# Shaping a nanobody against a bacterial NUDIX hydrolase

The target, a bacterial NUDIX hydrolase: MLIRKAGAIILSSDSSDKVGLIYRTKQKDWSFPKGHIESEESSFEAMIREVVEESGLKVKLLQELPDMNYVDSQGNEVLISMYLVKSMDDNNTFGKSGDDVVEWVKIEEVSEILTYENLKKYYREILPIIFSYKSVQE

The starting nanobody, numbered sequentially along its chain: QVQLVESGGGLVQAGGSLRLSCAASRSIFGLYIIGWYRQAPGKQRELVADIVTPEYAEYADSVKGRFTIARDNAKNTAYLQMNSLKPEDTAVYYCNAKAQIVDYPDLWGQGTQVTVSS

The predicted pose of the binder on its target:
């Protein structure tokens, strides 16, 4: 079964050297914001909704990223439409629900902090794209 | 070019209600955060409410519990329901669309006057 999700890698609003990660307090893991694409929703709209729900952040799209895919514990293929976005205000957490926490992590430290190997591998593959924004004088 | 058109302003007694509408001229509402700002004479323009998705809205402290923002992306329209109006709510109210894509310009409406008499 194919499961469709959308998610984002969020760059800090006040510098290009930090990424926003989600710590899920129940699962005790570090990941990117992501979730299911709902009916009548584009993948972009789903990404925006999941980012607001999980982090409370408002964001602007920088570019699309390659899809992330994996097989879940039940054997379903999961395909995640991924976006590189920039936070409009790193301190904005209004509307965020639940106990999950946003932490701003230096780009070079993200791979070590992410909990799951598939996320670490994905991040390393897209890291050159992230660095291209770090070197640009916005 | 996308244009925002406000309607629904006017004169109302304190304690009354008004509903402002903001309509976009093109079907791209889902690319924007929609908001209402207001500016009273001699004051700076301030955020009243904004809405990222139909489920996620933010309000200024001064209007929480009295105002409700909503958006209908299918109709390219956003609404501000203003209840329990106070003389302090008197201002020109502006619809704003803040782009969620780099290089897209933010959009502003022309403004609609809301006057609350005591």
């Amino acid at each position: 079964m194919l499961i469709r999700k959308a998610g984002a890698i969020i760059l800090s609003s006040d510098s290009s050297d930090k990424v926003g990660l989600i710590y899920r307090t129940k699962q005790k893991d570090w990941s990117f914001p992501k979730g299911h694409i709902e009916s009548e929703e584009s993948s972009f709209e789903a990404m925006i909704r999941e980012v607001v729900e999980e982090s409370g952040l408002k964001v602007k799209l920088l570019q699309e990223l390659p899809d992330m895919n994996y097989v879940d514990s039940q054997g379903n293929e999961v395909l995640i439409s991924m976006y590189l976005v920039k936070s409009m205000d790193d301190n904005n957490t209004f509307g965020k629900s639940g106990d999950d926490v946003v932490e701003w992590v230096k780009i070079e430290e993200v791979s070590e902090i992410l909990t799951y190997e598939n996320l670490k591998k994905y991040y390393r593959e897209i890291l050159p794209i992230i660095f291209s924004y770090k070197s640009v004088q916005e | 070019q996308v244009q925002l058109v406000e309607s629904g302003g006017g004169l109302v007694q304190a304690g009354g209600s008004l509903r402002l509408s903001c309509a976009a001229s093109r079907s791209i509402f889902g690319l924007y955060i929609i908001g209402w700002y207001r500016q009273a004479p001699g004051k700076q323009r301030e955020l009243v409410a904004d809405i990222v998705t139909p489920e996620y809205a933010e309000y200024a402290d001064s209007v929480k519990g009295r105002f409700t923002i909503a958006r209908d992306n299918a109709k390219n329209t956003a609404y501000l329901q203003m209840n329990s109006l106070k003389p302090e709510d008197t201002a020109v109210y502006y619809c704003n669309a803040k782009a969620q894509i780099v290089d897209y310009p933010d959009l502003w409406g022309q403004g609609t006057q809301v006057t609350v008499s005591s």

Every structure and binding outcome described here comes from computational prediction, not from measurement.

## The CDR2 loop

Step 1. What happens when p.Tyr56Gly removes an aromatic side chain from the binder's CDR2?

Result: Predicted affinity falls sharply. Tyr56 rests against the target's helical residues Val52 and Glu53, whereas the glycine variant cannot be placed reliably. Lost packing and a more flexible backbone are both plausible causes. The starting design remains the incumbent, the best design so far.

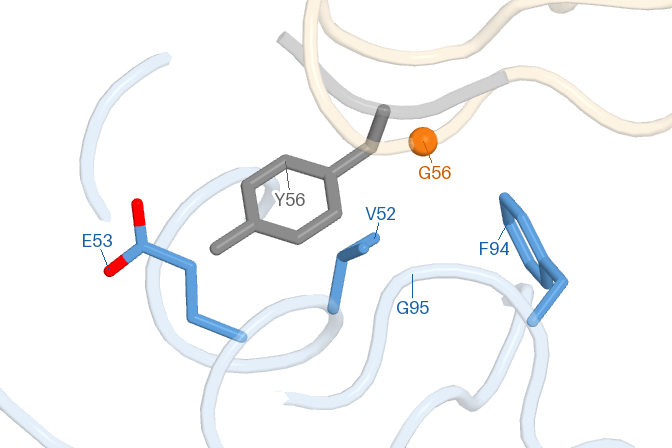
The p.Tyr56Gly site, with the old side chain in gray, the new residue in orange, and target Val52, Glu53, Phe94 and Gly95 in blue. In every panel, a dashed line is a polar contact in that particular model; the text goes by what most predictions agree on, which may be fewer bonds.

Step 2. How does a small enlargement in CDR2, p.Val52Ile, fare?

Result: The variant is expected to be a much weaker binder and is dropped. The binder's Val52 meets the target's own Val52 and Lys58. With isoleucine, no dependable binding arrangement emerges, perhaps because the site lacks room for another carbon.

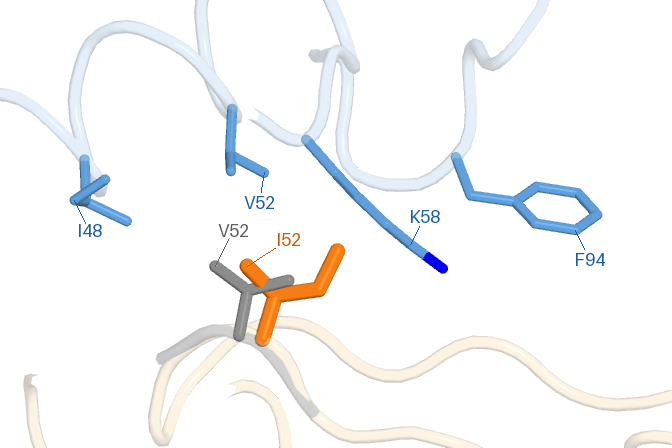
Binder substitution p.Val52Ile beside target Ile48, Val52, Lys58 and Phe94.

Step 3. What does p.Tyr56Thr, which keeps a hydroxyl but no ring, do in CDR2?

Result: It is predicted to impair binding, so tyrosine stays. The nanobody's placement becomes uncertain. Threonine is probably too short to cover target Val52 and Glu53 as the ring does.

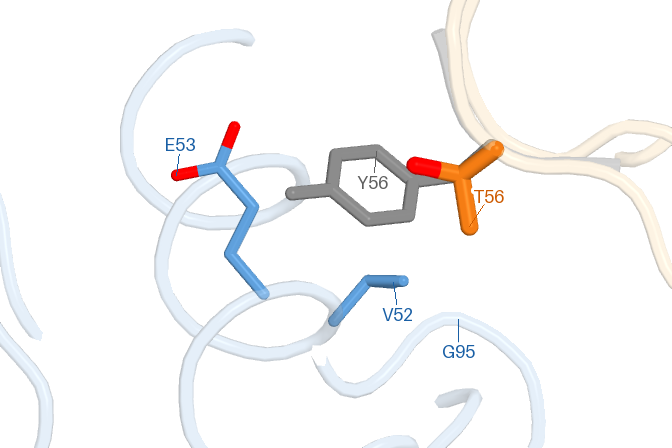
The p.Tyr56Thr substitution with target Val52, Glu53 and Gly95.

## CDR3 along the target's strand, and CDR1

Step 4. What comes of pairing p.Gly30Ser in CDR1 with p.Gln100Leu in CDR3?

Result: The modelled interaction gets much weaker, and neither is kept. In the incumbent, Gly30 grazes target Phe44 and Glu45, while Gln100 lies against target Ile48 and makes a backbone-to-backbone hydrogen bond with target Leu61. The variant yields no trustworthy complex, and the effects of the two substitutions cannot be separated.

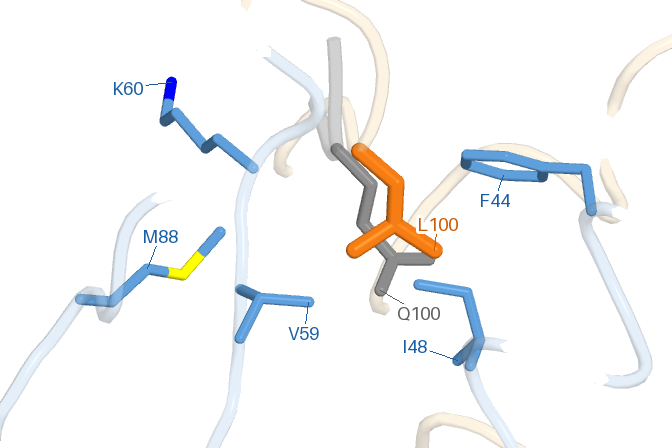
The p.Gln100Leu substitution, overlaid on the earlier design's pose, with target Phe44, Ile48, Val59, Lys60 and Met88.

Step 5. What about p.Gln100Met alone, at the same CDR3 position?

Result: Predicted affinity rises, and this design becomes the incumbent. Methionine preserves the contact with target Ile48 and the backbone bond to Leu61, and also reaches target Phe44. A flexible, nonpolar chain seems to suit this hydrophobic helix face better than glutamine's polar amide.

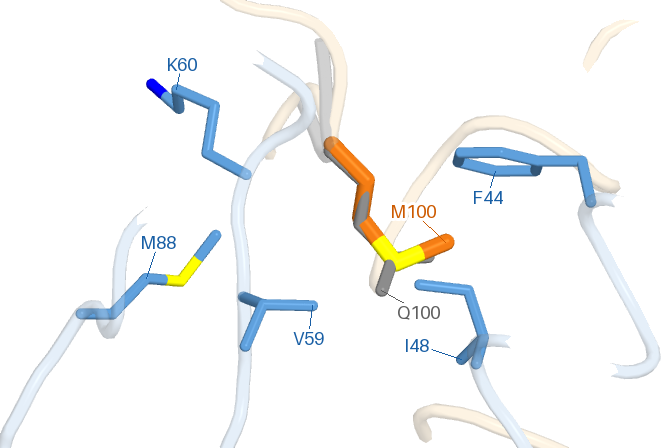
The p.Gln100Met substitution among target Phe44, Ile48, Val59, Lys60 and Met88.

Step 6. How does CDR3 respond to p.Val102Pro?

Result: The variant is predicted to bind worse and is set aside. Val102 hydrogen-bonds through its backbone to that of target Leu61 and touches target Leu62. Proline loses both interactions and simply leans on Leu61. It has no backbone NH to donate, which likely explains the broken pairing with the strand.

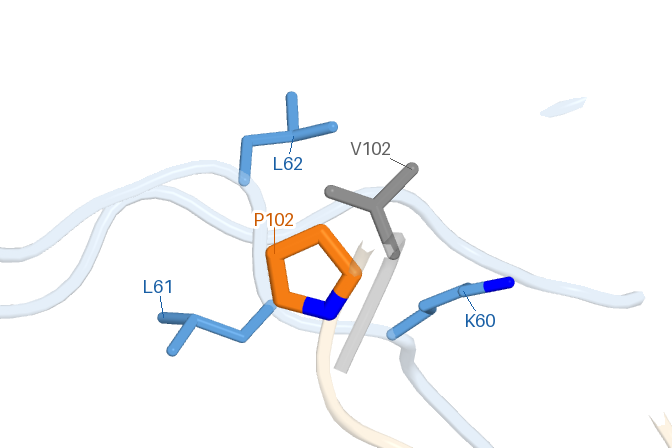
The p.Val102Pro substitution alongside target Lys60, Leu61 and Leu62.

## CDR2 at target Lys58

Step 7. What follows when p.Asp50Ser removes a negative charge from CDR2?

Result: Predicted affinity drops steeply, so aspartate is retained. Asp50 forms a salt bridge with target Lys58, which neutral serine cannot reproduce. The variant has no reliable docking position, suggesting that this charge pair helps anchor the nanobody.

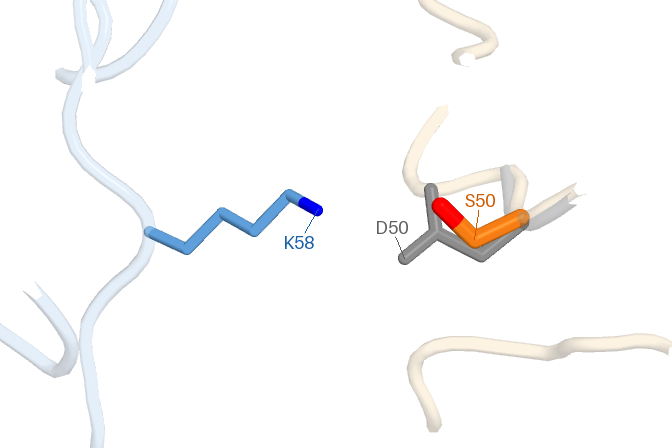
The p.Asp50Ser substitution, superimposed on the earlier design's pose, with target Lys58.

## Hydrophobic contacts of CDR3 and CDR2

Step 8. What is the combined effect of p.Met100Leu and p.Tyr104Glu in CDR3?

Result: The pair is predicted to impair binding severely, and the incumbent stands. Like methionine, Leu100 contacts target Phe44 and Ile48 and bonds to the Leu61 backbone. Binder position 104 has no consistent target contact before or after. Elsewhere, binder Glu55 now sits near target Glu38. Repulsion between these like charges may contribute, but the contacts at the substituted positions do not explain the loss.

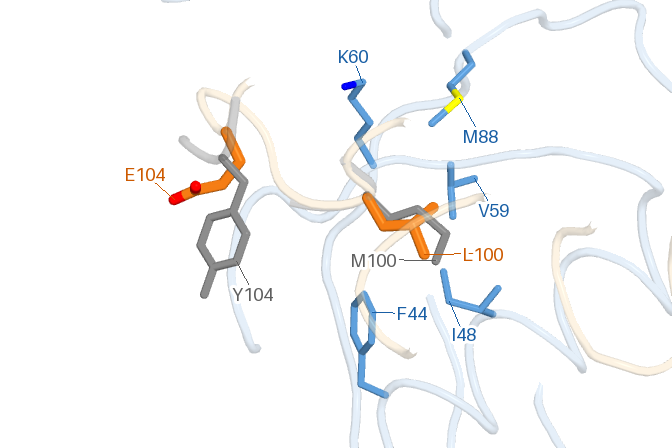
The p.Met100Leu and p.Tyr104Glu substitutions with target Phe44, Ile48, Val59, Lys60 and Met88.

Step 9. What does a longer CDR3 side chain, p.Val102Met, do?

Result: Predicted affinity is essentially unchanged, and the incumbent keeps valine. Methionine maintains the backbone bond to target Leu61 and the packing against Leu62, while adding contacts with target Lys60 and Lys86. Taken with the proline variant, this suggests that backbone pairing matters more here than extra side-chain reach.

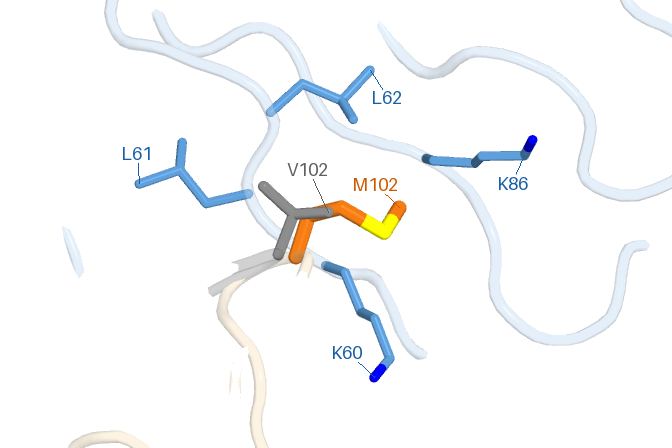
The p.Val102Met substitution near target Lys60, Leu61, Leu62 and Lys86.

Step 10. How does p.Tyr56Leu, an aromatic-to-aliphatic exchange in CDR2, turn out?

Result: The modelled interaction gets weaker, and leucine is rejected. In this incumbent, Tyr56 lies against target Val52, Phe94 and Gly95 and hydrogen-bonds to the Phe94 backbone. Leucine holds only the Val52 contact, and binder Leu31 also loses its contact with target Phe44. Glycine, threonine and leucine all fall short, plausibly because none offers tyrosine's broad ring and reach.

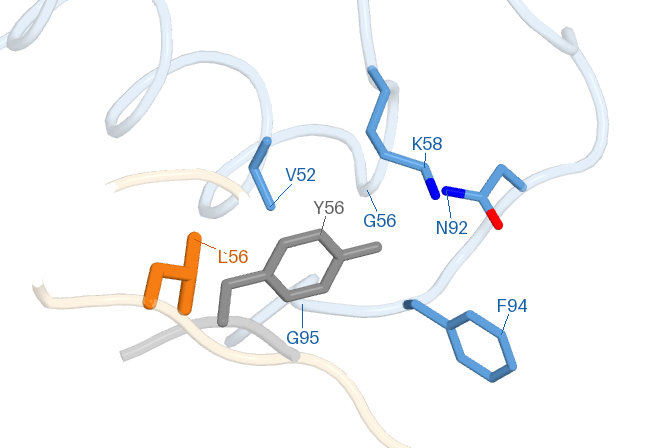
The p.Tyr56Leu substitution with target residues including Val52, Lys58, Phe94 and Gly95.

Step 11. What happens with the adjacent CDR3 substitutions p.Ile101Gln and p.Val102Phe?

Result: This design is predicted to bind far worse and is discarded. Ile101 sits against target Leu61, whereas glutamine only brushes Lys60 and Leu61. Phe102 keeps valine's backbone bond to target Leu61 and its contact with Leu62. Lost hydrophobic packing at 101 is a reasonable explanation, though the bulky phenylalanine could also contribute.

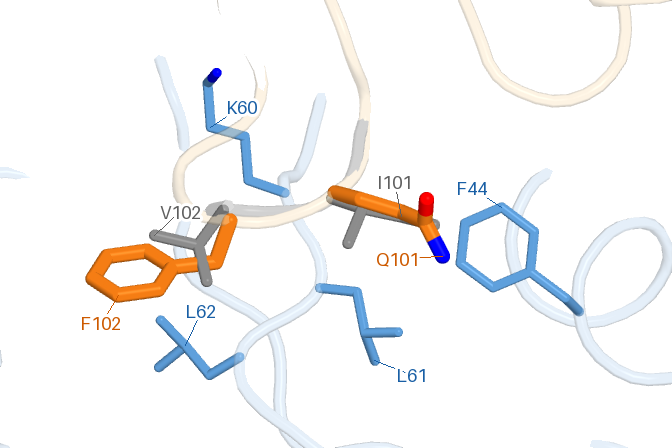
The p.Ile101Gln and p.Val102Phe substitutions with target Phe44, Lys60, Leu61 and Leu62.

## CDR1 and the surface around target Lys58 and Met88

Step 12. How do p.Gly30Ser in CDR1 and p.Ala99Leu in CDR3 fare together?

Result: Predicted affinity falls a long way, leaving the incumbent in place. Gly30 only skims target Phe44 and Glu45, and Ala99 makes similarly faint contact with target Lys60 and Met88. The variant cannot be positioned with confidence. Leucine might crowd the loop, but the contacts do not establish a cause.

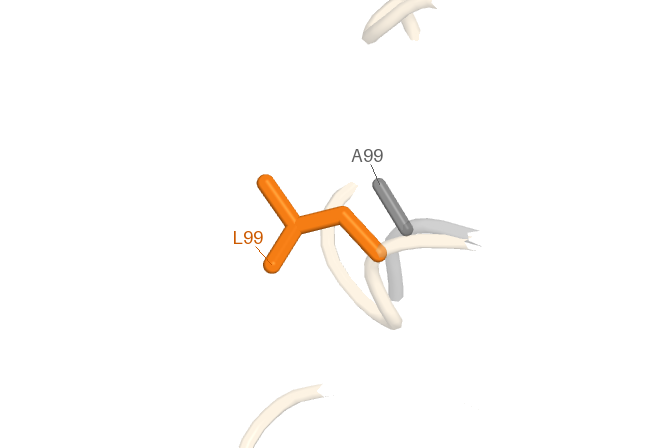
The p.Ala99Leu substitution, laid onto the earlier design's pose, with no target residue close enough to draw.

Step 13. What does p.Ile33Tyr do by putting an aromatic ring in CDR1?

Result: It is predicted to improve binding and joins Met100 in the incumbent. Tyrosine retains isoleucine's contacts with target Lys58 and Met88, extends to Ile48, and hydrogen-bonds to the target's Val59 backbone. Elsewhere, binder Asp106 gains a salt bridge with target Lys60, while binder Val52 loses contact with target Lys58. A ring tipped with a hydroxyl appears well matched to a nonpolar patch with an accessible backbone group.

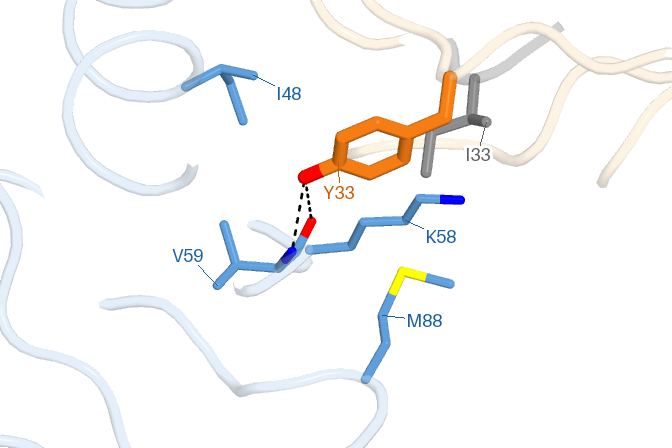
The p.Ile33Tyr substitution among target Ile48, Lys58, Val59 and Met88.

Step 14. What comes of combining p.Gly30Ser in CDR1 with a CDR3 charge reversal, p.Lys98Glu?

Result: The variant is expected to be a stronger binder, and both substitutions are carried forward. Lys98 hardly reaches target Met88, but Glu98 settles against it and forms a salt bridge with target Lys58. Ser30 rests on target Glu45, which glycine only grazes. Binder Asp50 and Tyr56 also gain contact with target Phe94, as does binder Val102 with target Leu61.

Replacing a positive charge with a negative one near a target lysine makes chemical sense, although neither substitution is tested alone. Serine's presence here suggests that its partners may account for the losses in steps 4 and 12, albeit in different backgrounds.

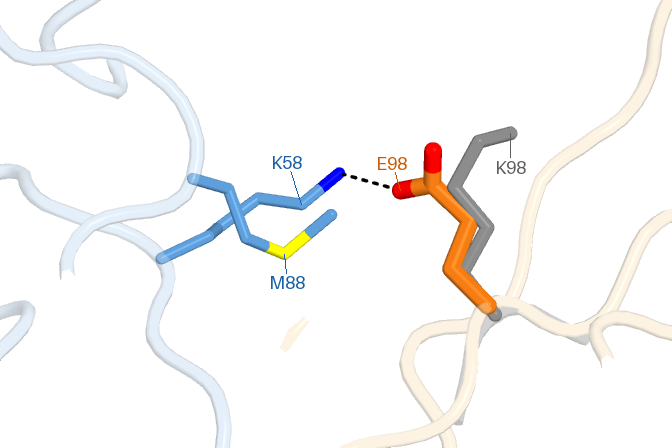
The p.Lys98Glu substitution beside target Lys58 and Met88.

Step 15. What happens when p.Asp50Tyr and p.Glu58Gln replace two acidic CDR2 residues with neutral ones?

Result: The modelled interaction weakens, and the incumbent is unchanged. Tyr50 still touches target Lys58 and Phe94 but lacks aspartate's salt bridge. Binder Gln58 stays against Phe94 but loses glutamate's hydrogen bond to the target's Gly95 backbone. Either loss could matter, and the first is consistent with step 7.

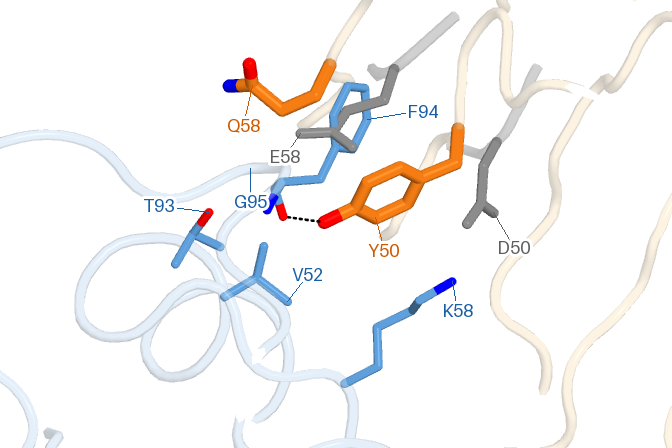
The p.Asp50Tyr and p.Glu58Gln substitutions with target Val52, Lys58, Thr93, Phe94 and Gly95.

## The whole interface

The best design overall comes from step 14. It carries p.Gly30Ser, p.Ile33Tyr, p.Lys98Glu and p.Gln100Met, and is predicted to bind far better than the starting nanobody, with a confidently modelled interface.

Its sequence: QVQLVESGGGLVQAGGSLRLSCAASRSIFSLYYIGWYRQAPGKQRELVADIVTPEYAEYADSVKGRFTIARDNAKNTAYLQMNSLKPEDTAVYYCNAEAMIVDYPDLWGQGTQVTVSS

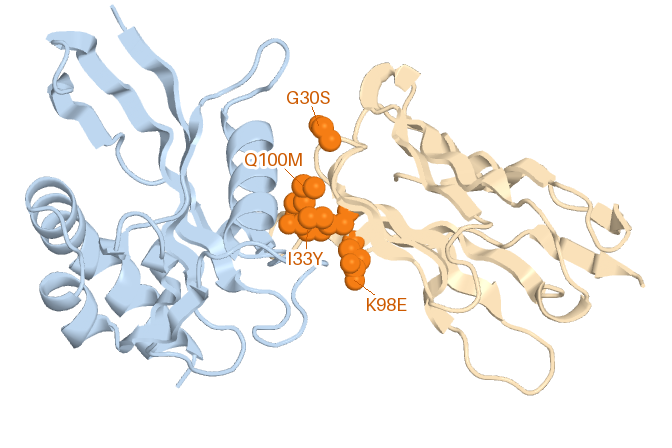
The final complex, with the target in pale blue, the binder in pale orange, and side chains that differ from the start as orange spheres.

Against this target, the predictions favor acidic side chains facing its lysines: binder Asp50 and probably Glu98 at target Lys58, with Asp106 pairing with target Lys60. They favor tyrosine at binder positions 33 and 56, where a broad ring can span several target residues, and methionine at 100 against target Phe44 and Ile48. Along the target's strand, they favor a residue at 102 whose backbone can bond to Leu61, such as valine or methionine, and probably a hydrophobic side chain at 101.

The changes to avoid, by the same predictions, are neutralizing binder Asp50, shrinking Tyr56, enlarging binder Val52 to isoleucine, and placing proline at 102. Leucine at 99 or 100, glutamine at 58 or 101, phenylalanine at 102 and glutamate at 104 deserve caution, though each is tested only alongside another substitution.